Interviewer: The target is protein-disulfide reductase from Rhabditomorpha: MYLDFSKHTPLFTMLAKSLLQIIALYFSAMWCPSCRQFTPKLARFYQSLKEAGKNLEIVLVSRDREDEDLKEYLVDHCGGWLAIPFGDERIQEYLAKYEVPTIPALKVLKPDGSILIADARNQVQEKGRDDPVKLFEEWEKQYNE

The starting minibinder is: SESYLKEAEEVIRSGEKNGQADAALEQLREFMKRLGMSEEEMEELLRAYKVMALVMLKRKEEYIKQGLSREEKLREFEKMFDQAIRELREKRRQ

Computed backbone of the complex, before any changes:
Amino acid sequence: MYLDFSKHTPLFTMLAKSLLQIIALYFSAMWCPSCRQFTPKLARFYQSLKEAGKNLEIVLVSRDREDEDLKEYLVDHCGGWLAIPFGDERIQEYLAKYEVPTIPALKVLKPDGSILIADARNQVQEKGRDDPVKLFEEWEKQYNE
Amino acid sequence: SESYLKEAEEVIRSGEKNGQADAALEQLREFMKRLGMSEEEMEELLRAYKVMALVMLKRKEEYIKQGLSREEKLREFEKMFDQAIRELREKRRQ
Repeated sequence: MYLDFSKHTPLFTMLAKSLLQIIALYFSAMWCPSCRQFTPKLARFYQSLKEAGKNLEIVLVSRDREDEDLKEYLVDHCGGWLAIPFGDERIQEYLAKYEVPTIPALKVLKPDGSILIADARNQVQEKGRDDPVKLFEEWEKQYNE
Repeated sequence: SESYLKEAEEVIRSGEKNGQADAALEQLREFMKRLGMSEEEMEELLRAYKVMALVMLKRKEEYIKQGLSREEKLREFEKMFDQAIRELREKRRQ
């Protein structure tokens, strides 16, 4: 379908800025005890980066079995990031593509959608509290190589 | 390689899936909801913007290799958008 993009300039601006963010896929579920322990640490890391003006976006890829559980997890336990909608085919496709055998997992992506940082969960756990900006800048350096 | 329509055809033909593009489209969906768009309107626009996002991401890979700053990449995206608008208008007239 033909679209007159000139009428949608604010949408294009939003798209352009979003495509310049570094994206991390967060594979998680509300039923998972280790996810429940990790998610607050990831939320603090994410919020610290937002306060510092860093361009990270996190997208929850939920393994929850019901839409209501995904929504509750996202609203009540997560850090204000995005989610792939419940029932979306991309959930299973991403689990397979990014080879996620266990959760929680955090995968930082390259612009082409391949993995840049496969063990980001461990890095956030070990380094994300004391100097979140330094950790993100290490990711950013690799992203721009 | 310079034409938006040619690049759009290539990304459509490839069937490429990209988590980076998907994240941007979900942000765009949330913005469209705030503007009060209907579900039908949002789905039509998201299909078109998915193609544009994939084209933009392929060009972004080149901009990174060229060492462009964030501001320079935004300007290149704006130039691409302007070109895409011209090409779509020309196609409509044919």

Designer: All structures and outcomes here are computed predictions, not measurements, and real binding may differ.

Interviewer: The first step swaps L to V at binder position 28, in helix 2, where leucine rests against target L11 and M14. Does that affect binding?

Designer: It seems to: predicted binding weakens sharply, and the start remains the running best. The variant has no reliable placement on the target. Valine may be too short to reach this hydrophobic patch.

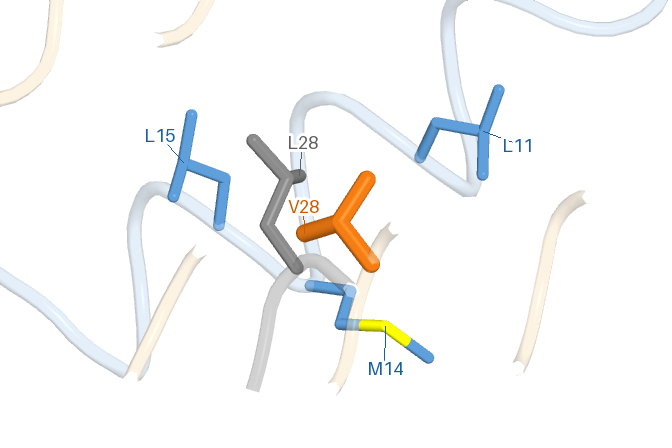
L to V at binder position 28, with the old side chain gray, the new one orange, and target L11, M14 and L15 blue. These views use one predicted model apiece and draw its polar contacts as dashes; the discussion ignores those that don't recur across predictions.

Interviewer: Binder R89, in helix 4, has no consistent target contact. Does R to I at position 89 make the association less stable?

Designer: Yes, it is predicted to be far less stable, with no clear binding arrangement. The starting contacts don't explain why.

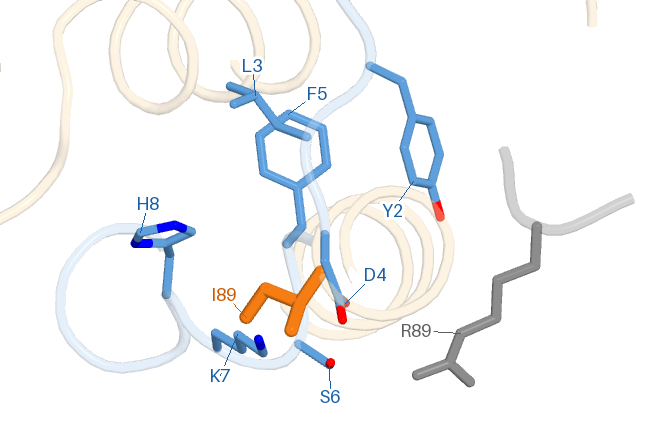
R to I at position 89, overlaid on the earlier pose, near target D4, F5 and S6.

Interviewer: Binder L45, in helix 3, leans on target L3. Would L to D at position 45 leave binding unaffected?

Designer: No, predicted binding drops steeply. Aspartate only grazes target Y2 and H8, the binder shifts, and its K17 loses a salt bridge to target E93. A short, charged side chain probably cannot replace leucine's hydrophobic packing.

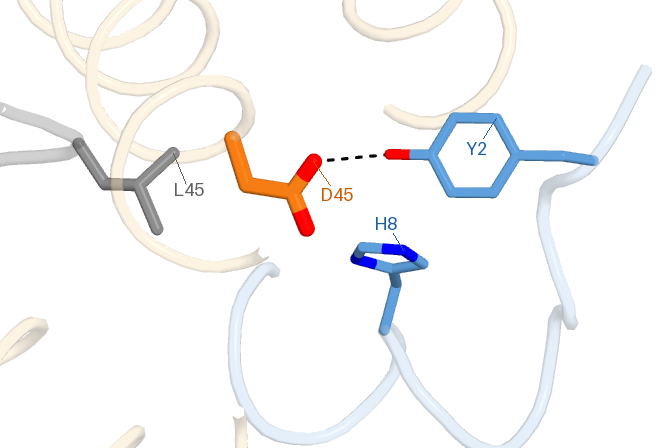
L to D at position 45, with the old binder overlaid on the new pose, near target Y2 and H8.

Interviewer: In helix 2, binder Q20 touches target I23 and hydrogen-bonds to the target's Y143 and Q21 backbone. How does Q to W at position 20 compare with the running best?

Designer: Its predicted affinity falls far short. Tryptophan lies against target I23 and L109 but makes neither hydrogen bond, and binder K17, N18 and D22 lose polar contacts too. The bulky ring likely disturbs this polar network.

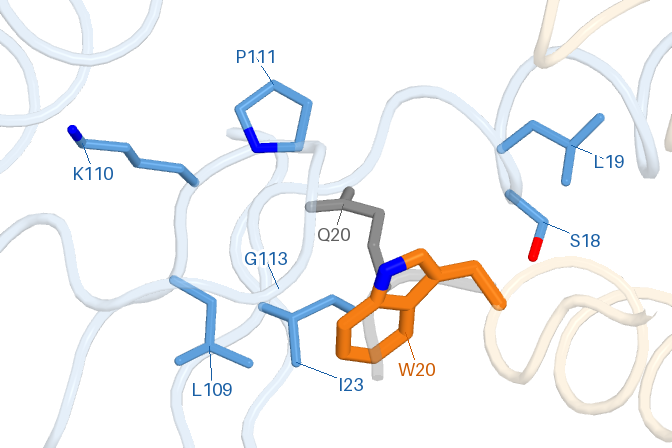
Q to W at position 20, near target L19, I23 and L109.

Interviewer: Binder Q27, also in helix 2, hydrogen-bonds to target S18 and Q21 and touches target L82. What's the outcome of Q to T at position 27?

Designer: A large reduction in expected binding, with no dependable pose. Threonine is polar too, but probably too short to reach the same partners.

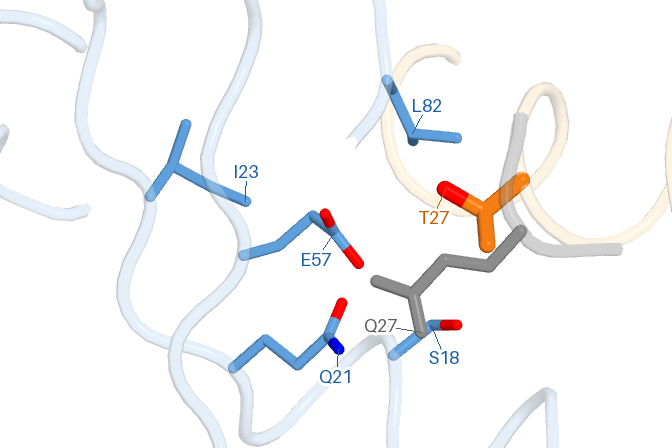
Q to T at position 27, near target S18, Q21 and L82.

Interviewer: Back to the leucine against target L3. Does L to V at position 45 make a better binder?

Designer: No, a much worse one in the prediction, and its placement is uncertain. Since valine and aspartate both fare badly, this position seems to need leucine's reach, and hydrophobicity alone is not enough.

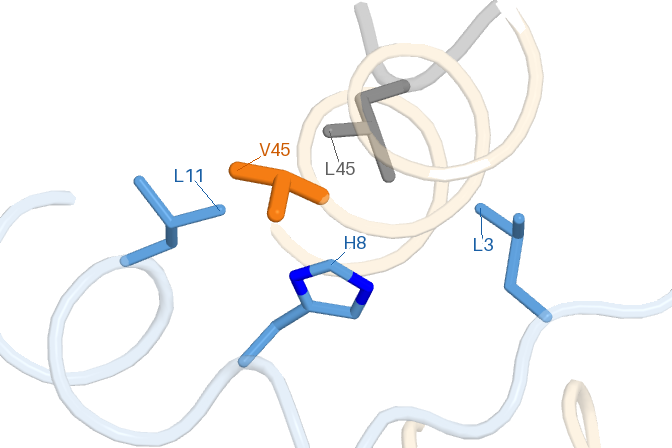
L to V at position 45, overlaid on the earlier pose, near target L3, H8 and L11.

Interviewer: Binder N18, in a loop, hydrogen-bonds to the backbone of target P111 and D112. Tell me whether N to H at position 18 affects binding.

Designer: It appears to: modelled binding weakens greatly, and no convincing complex emerges. Histidine's ring may not reproduce the hydrogen-bond geometry of the small amide.

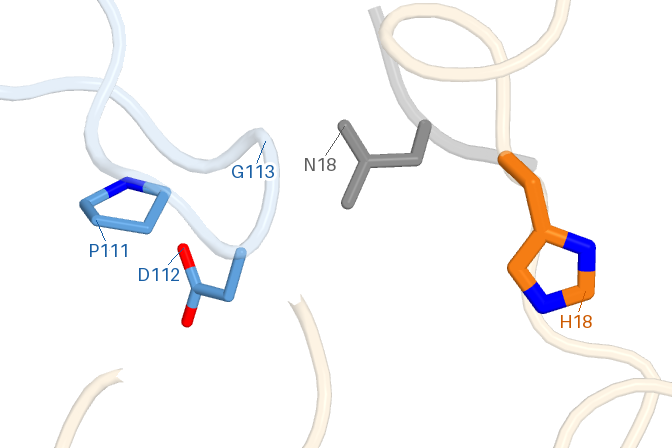
N to H at position 18, overlaid on the earlier pose, near target P111, D112 and G113.

Interviewer: Binder A23, in helix 2, sits against target I23. Does A to I at position 23 destabilize the association?

Designer: Yes, predicted stability falls a long way, and the binder finds no settled position. There is probably too little room for a larger, branched side chain. The start is still the running best.

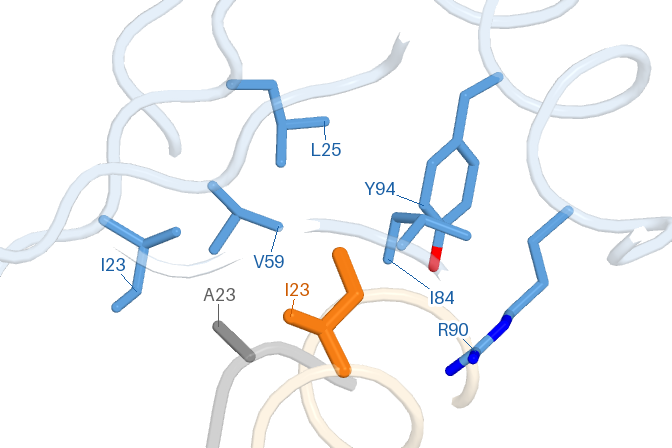
A to I at position 23, overlaid on the earlier pose, near target I23, V59 and Y94.

Interviewer: Binder G19, at the beginning of helix 2, only brushes target I23, Y94, Y98, L109 and G113. Is it true that G to P at position 19 leaves binding unaffected?

Designer: No, predicted binding rises greatly, and this becomes the running best. Proline nestles against target Y94 and L109, and binder Q20 gains a hydrogen bond to the target's L19 backbone. Binder N18 loses its bond to target D112, and binder D22 its packing against target Y94. Proline's ring likely fills a hydrophobic gap and may stiffen the start of the helix.

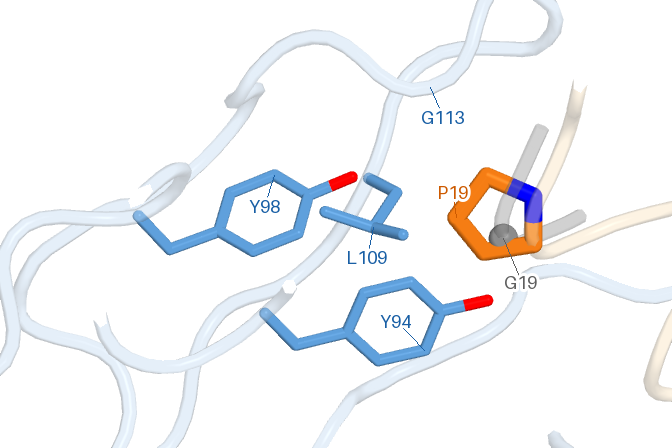
G to P at position 19, near target Y94, Y98 and L109.

Interviewer: In that design, binder E26, in helix 2, only skims target R90. How does E to D at position 26 compare in affinity?

Designer: It is predicted to outperform the running best, and is carried forward with the proline. Aspartate forms a salt bridge with target R90, while binder D22 loses its own. The shorter side chain may hold the negative charge in a better place.

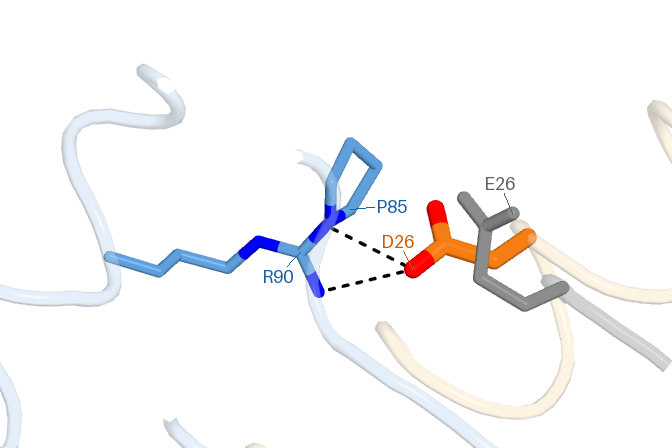
E to D at position 26, near target P85 and R90.

Interviewer: Binder K73, in helix 4, lies against target L20. What comes of K to Y at position 73?

Designer: No meaningful shift in predicted binding, so the swap isn't kept. Tyrosine still touches target L20 and adds a hydrogen bond to target N144, but contacts at binder Q20 and K60 rearrange. The gains and losses may cancel.

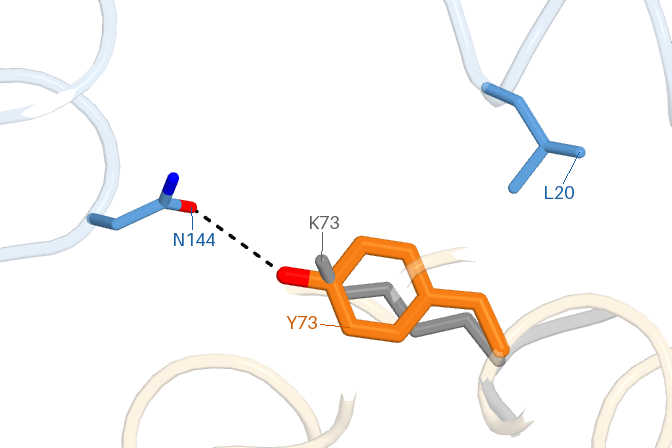
K to Y at position 73, near target L20 and N144.

Interviewer: Binder M56, in helix 3, contacts target F12, L15, A16 and L19. Does M to F at position 56 improve the binder?

Designer: No, it is predicted to be about the same, so methionine stays. Phenylalanine covers target L19 and L20, and nearby packing reshuffles. This broad hydrophobic surface seems to accept either side chain.

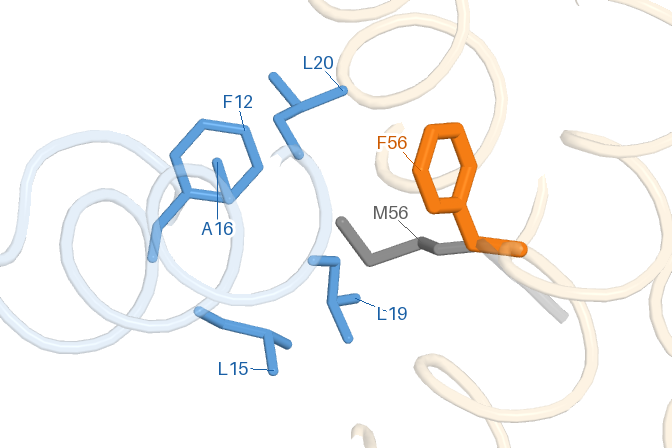
M to F at position 56, near target F12, L15, A16, L19 and L20.

Interviewer: Binder N18 now hydrogen-bonds only to the backbone of target P111. Does N to Q at position 18 affect binding?

Designer: It seems to: computed binding is much weaker, so asparagine stays. Glutamine bonds to the target's D112 backbone instead. Together with histidine's result, that suggests asparagine's exact length and shape matter here.

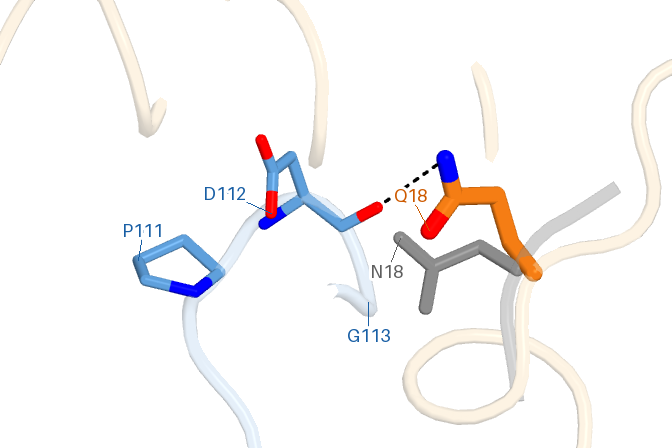
N to Q at position 18, near target P111, D112 and G113.

Interviewer: Binder K60, in helix 3, touches target L20 and Y143, and hydrogen-bonds to that tyrosine and the target's L19 backbone. Does K to L at position 60 make the association less stable?

Designer: No, expected stability is about the same, and the running best stands. Leucine gives up those bonds but sits against target L20 and P111, while binder K73 gains a hydrogen bond to target N144. These contacts may compensate.

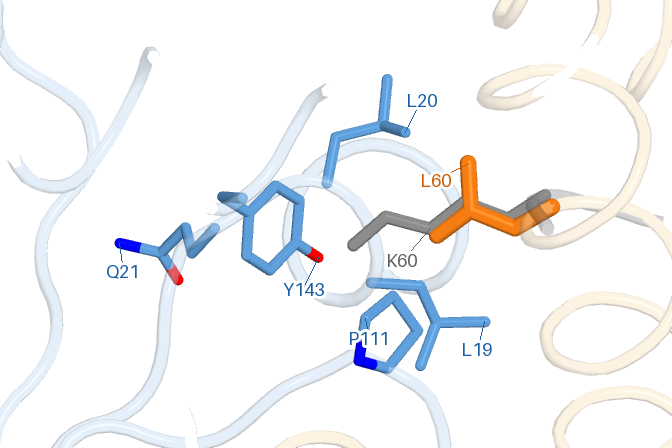
K to L at position 60, near target L19, L20, P111 and Y143.

Interviewer: Binder L57, in the same helix, meets target L19. Would L to Y at position 57 leave binding unchanged?

Designer: No, predicted binding drops heavily, so leucine stays. Tyrosine touches target L19 and P111, but binder Q20 loses its contacts with target L19, and binder I64 with target Y143. The larger ring may push those neighbours out of place.

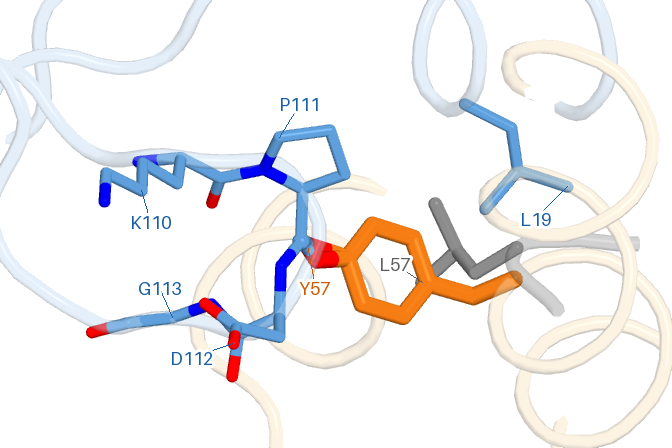
L to Y at position 57, near target L19, P111 and D112.

Interviewer: Binder F31, in helix 2, covers target P10, L11 and M14. How does F to E at position 31 compare with the running best?

Designer: It comes out ahead in predicted affinity and is kept. Glutamate still lies along target L11 and M14, and binder L45 gains contact with target F5, though binder Q20 and D22 lose some hydrogen bonding. Perhaps glutamate's carbon stem supplies the packing while its charge faces water, but the contacts don't clearly explain the gain.

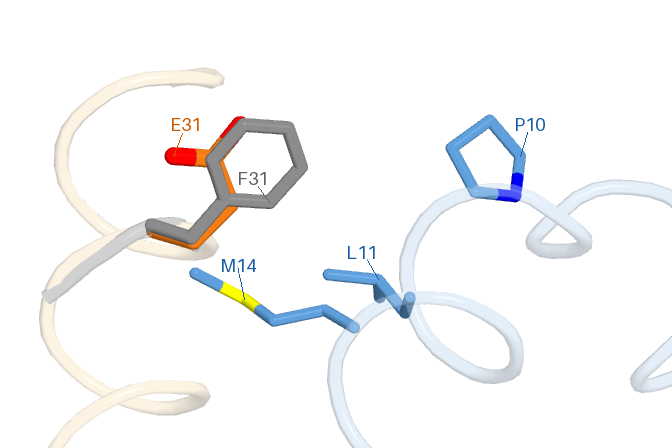
F to E at position 31, near target P10, L11 and M14.

Interviewer: Which design is best overall?

Designer: The one combining G to P at position 19, E to D at position 26 and F to E at position 31. It is predicted to bind far better than the start, with a confidently modelled interface.

Its sequence is: SESYLKEAEEVIRSGEKNPQADAALDQLREEMKRLGMSEEEMEELLRAYKVMALVMLKRKEEYIKQGLSREEKLREFEKMFDQAIRELREKRRQ

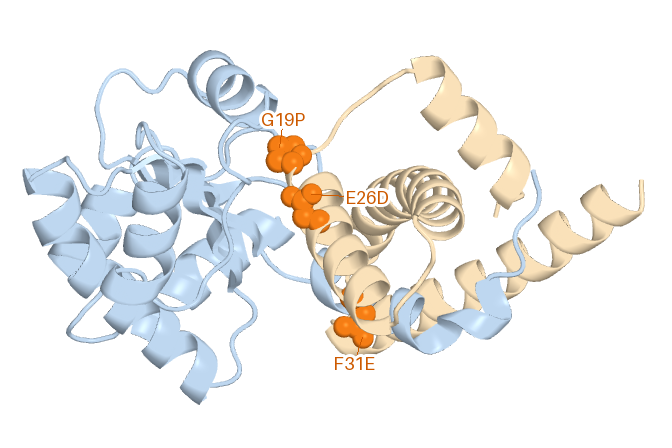
The final complex, with the target pale blue, the binder pale orange, and the changed side chains P19, D26 and E31 as orange spheres.

Interviewer: What does this target want from a binder?

Designer: The predictions favor hydrophobic cover for the target's L3, F5 and the helix face from L11 to L20. On the binder, that means leucine at 28, 45 and 57, and methionine or phenylalanine at 56. They also favor proline at 19 against target Y94 and L109, and a small residue at 23.

Among polar binder residues, they favor asparagine at 18 and glutamine at 20 for hydrogen bonds to the target backbone, glutamine at 27, aspartate at 26 facing target R90, and glutamate over phenylalanine at 31. Binder R89 is worth keeping too, and pairs with target D4 in the final model. Positions 60 and 73 tolerate the swaps tried.

The predictions argue against shortening binder residues 27, 28 or 45, or enlarging 18, 20, 23 or 57, even when the chemistry stays similar.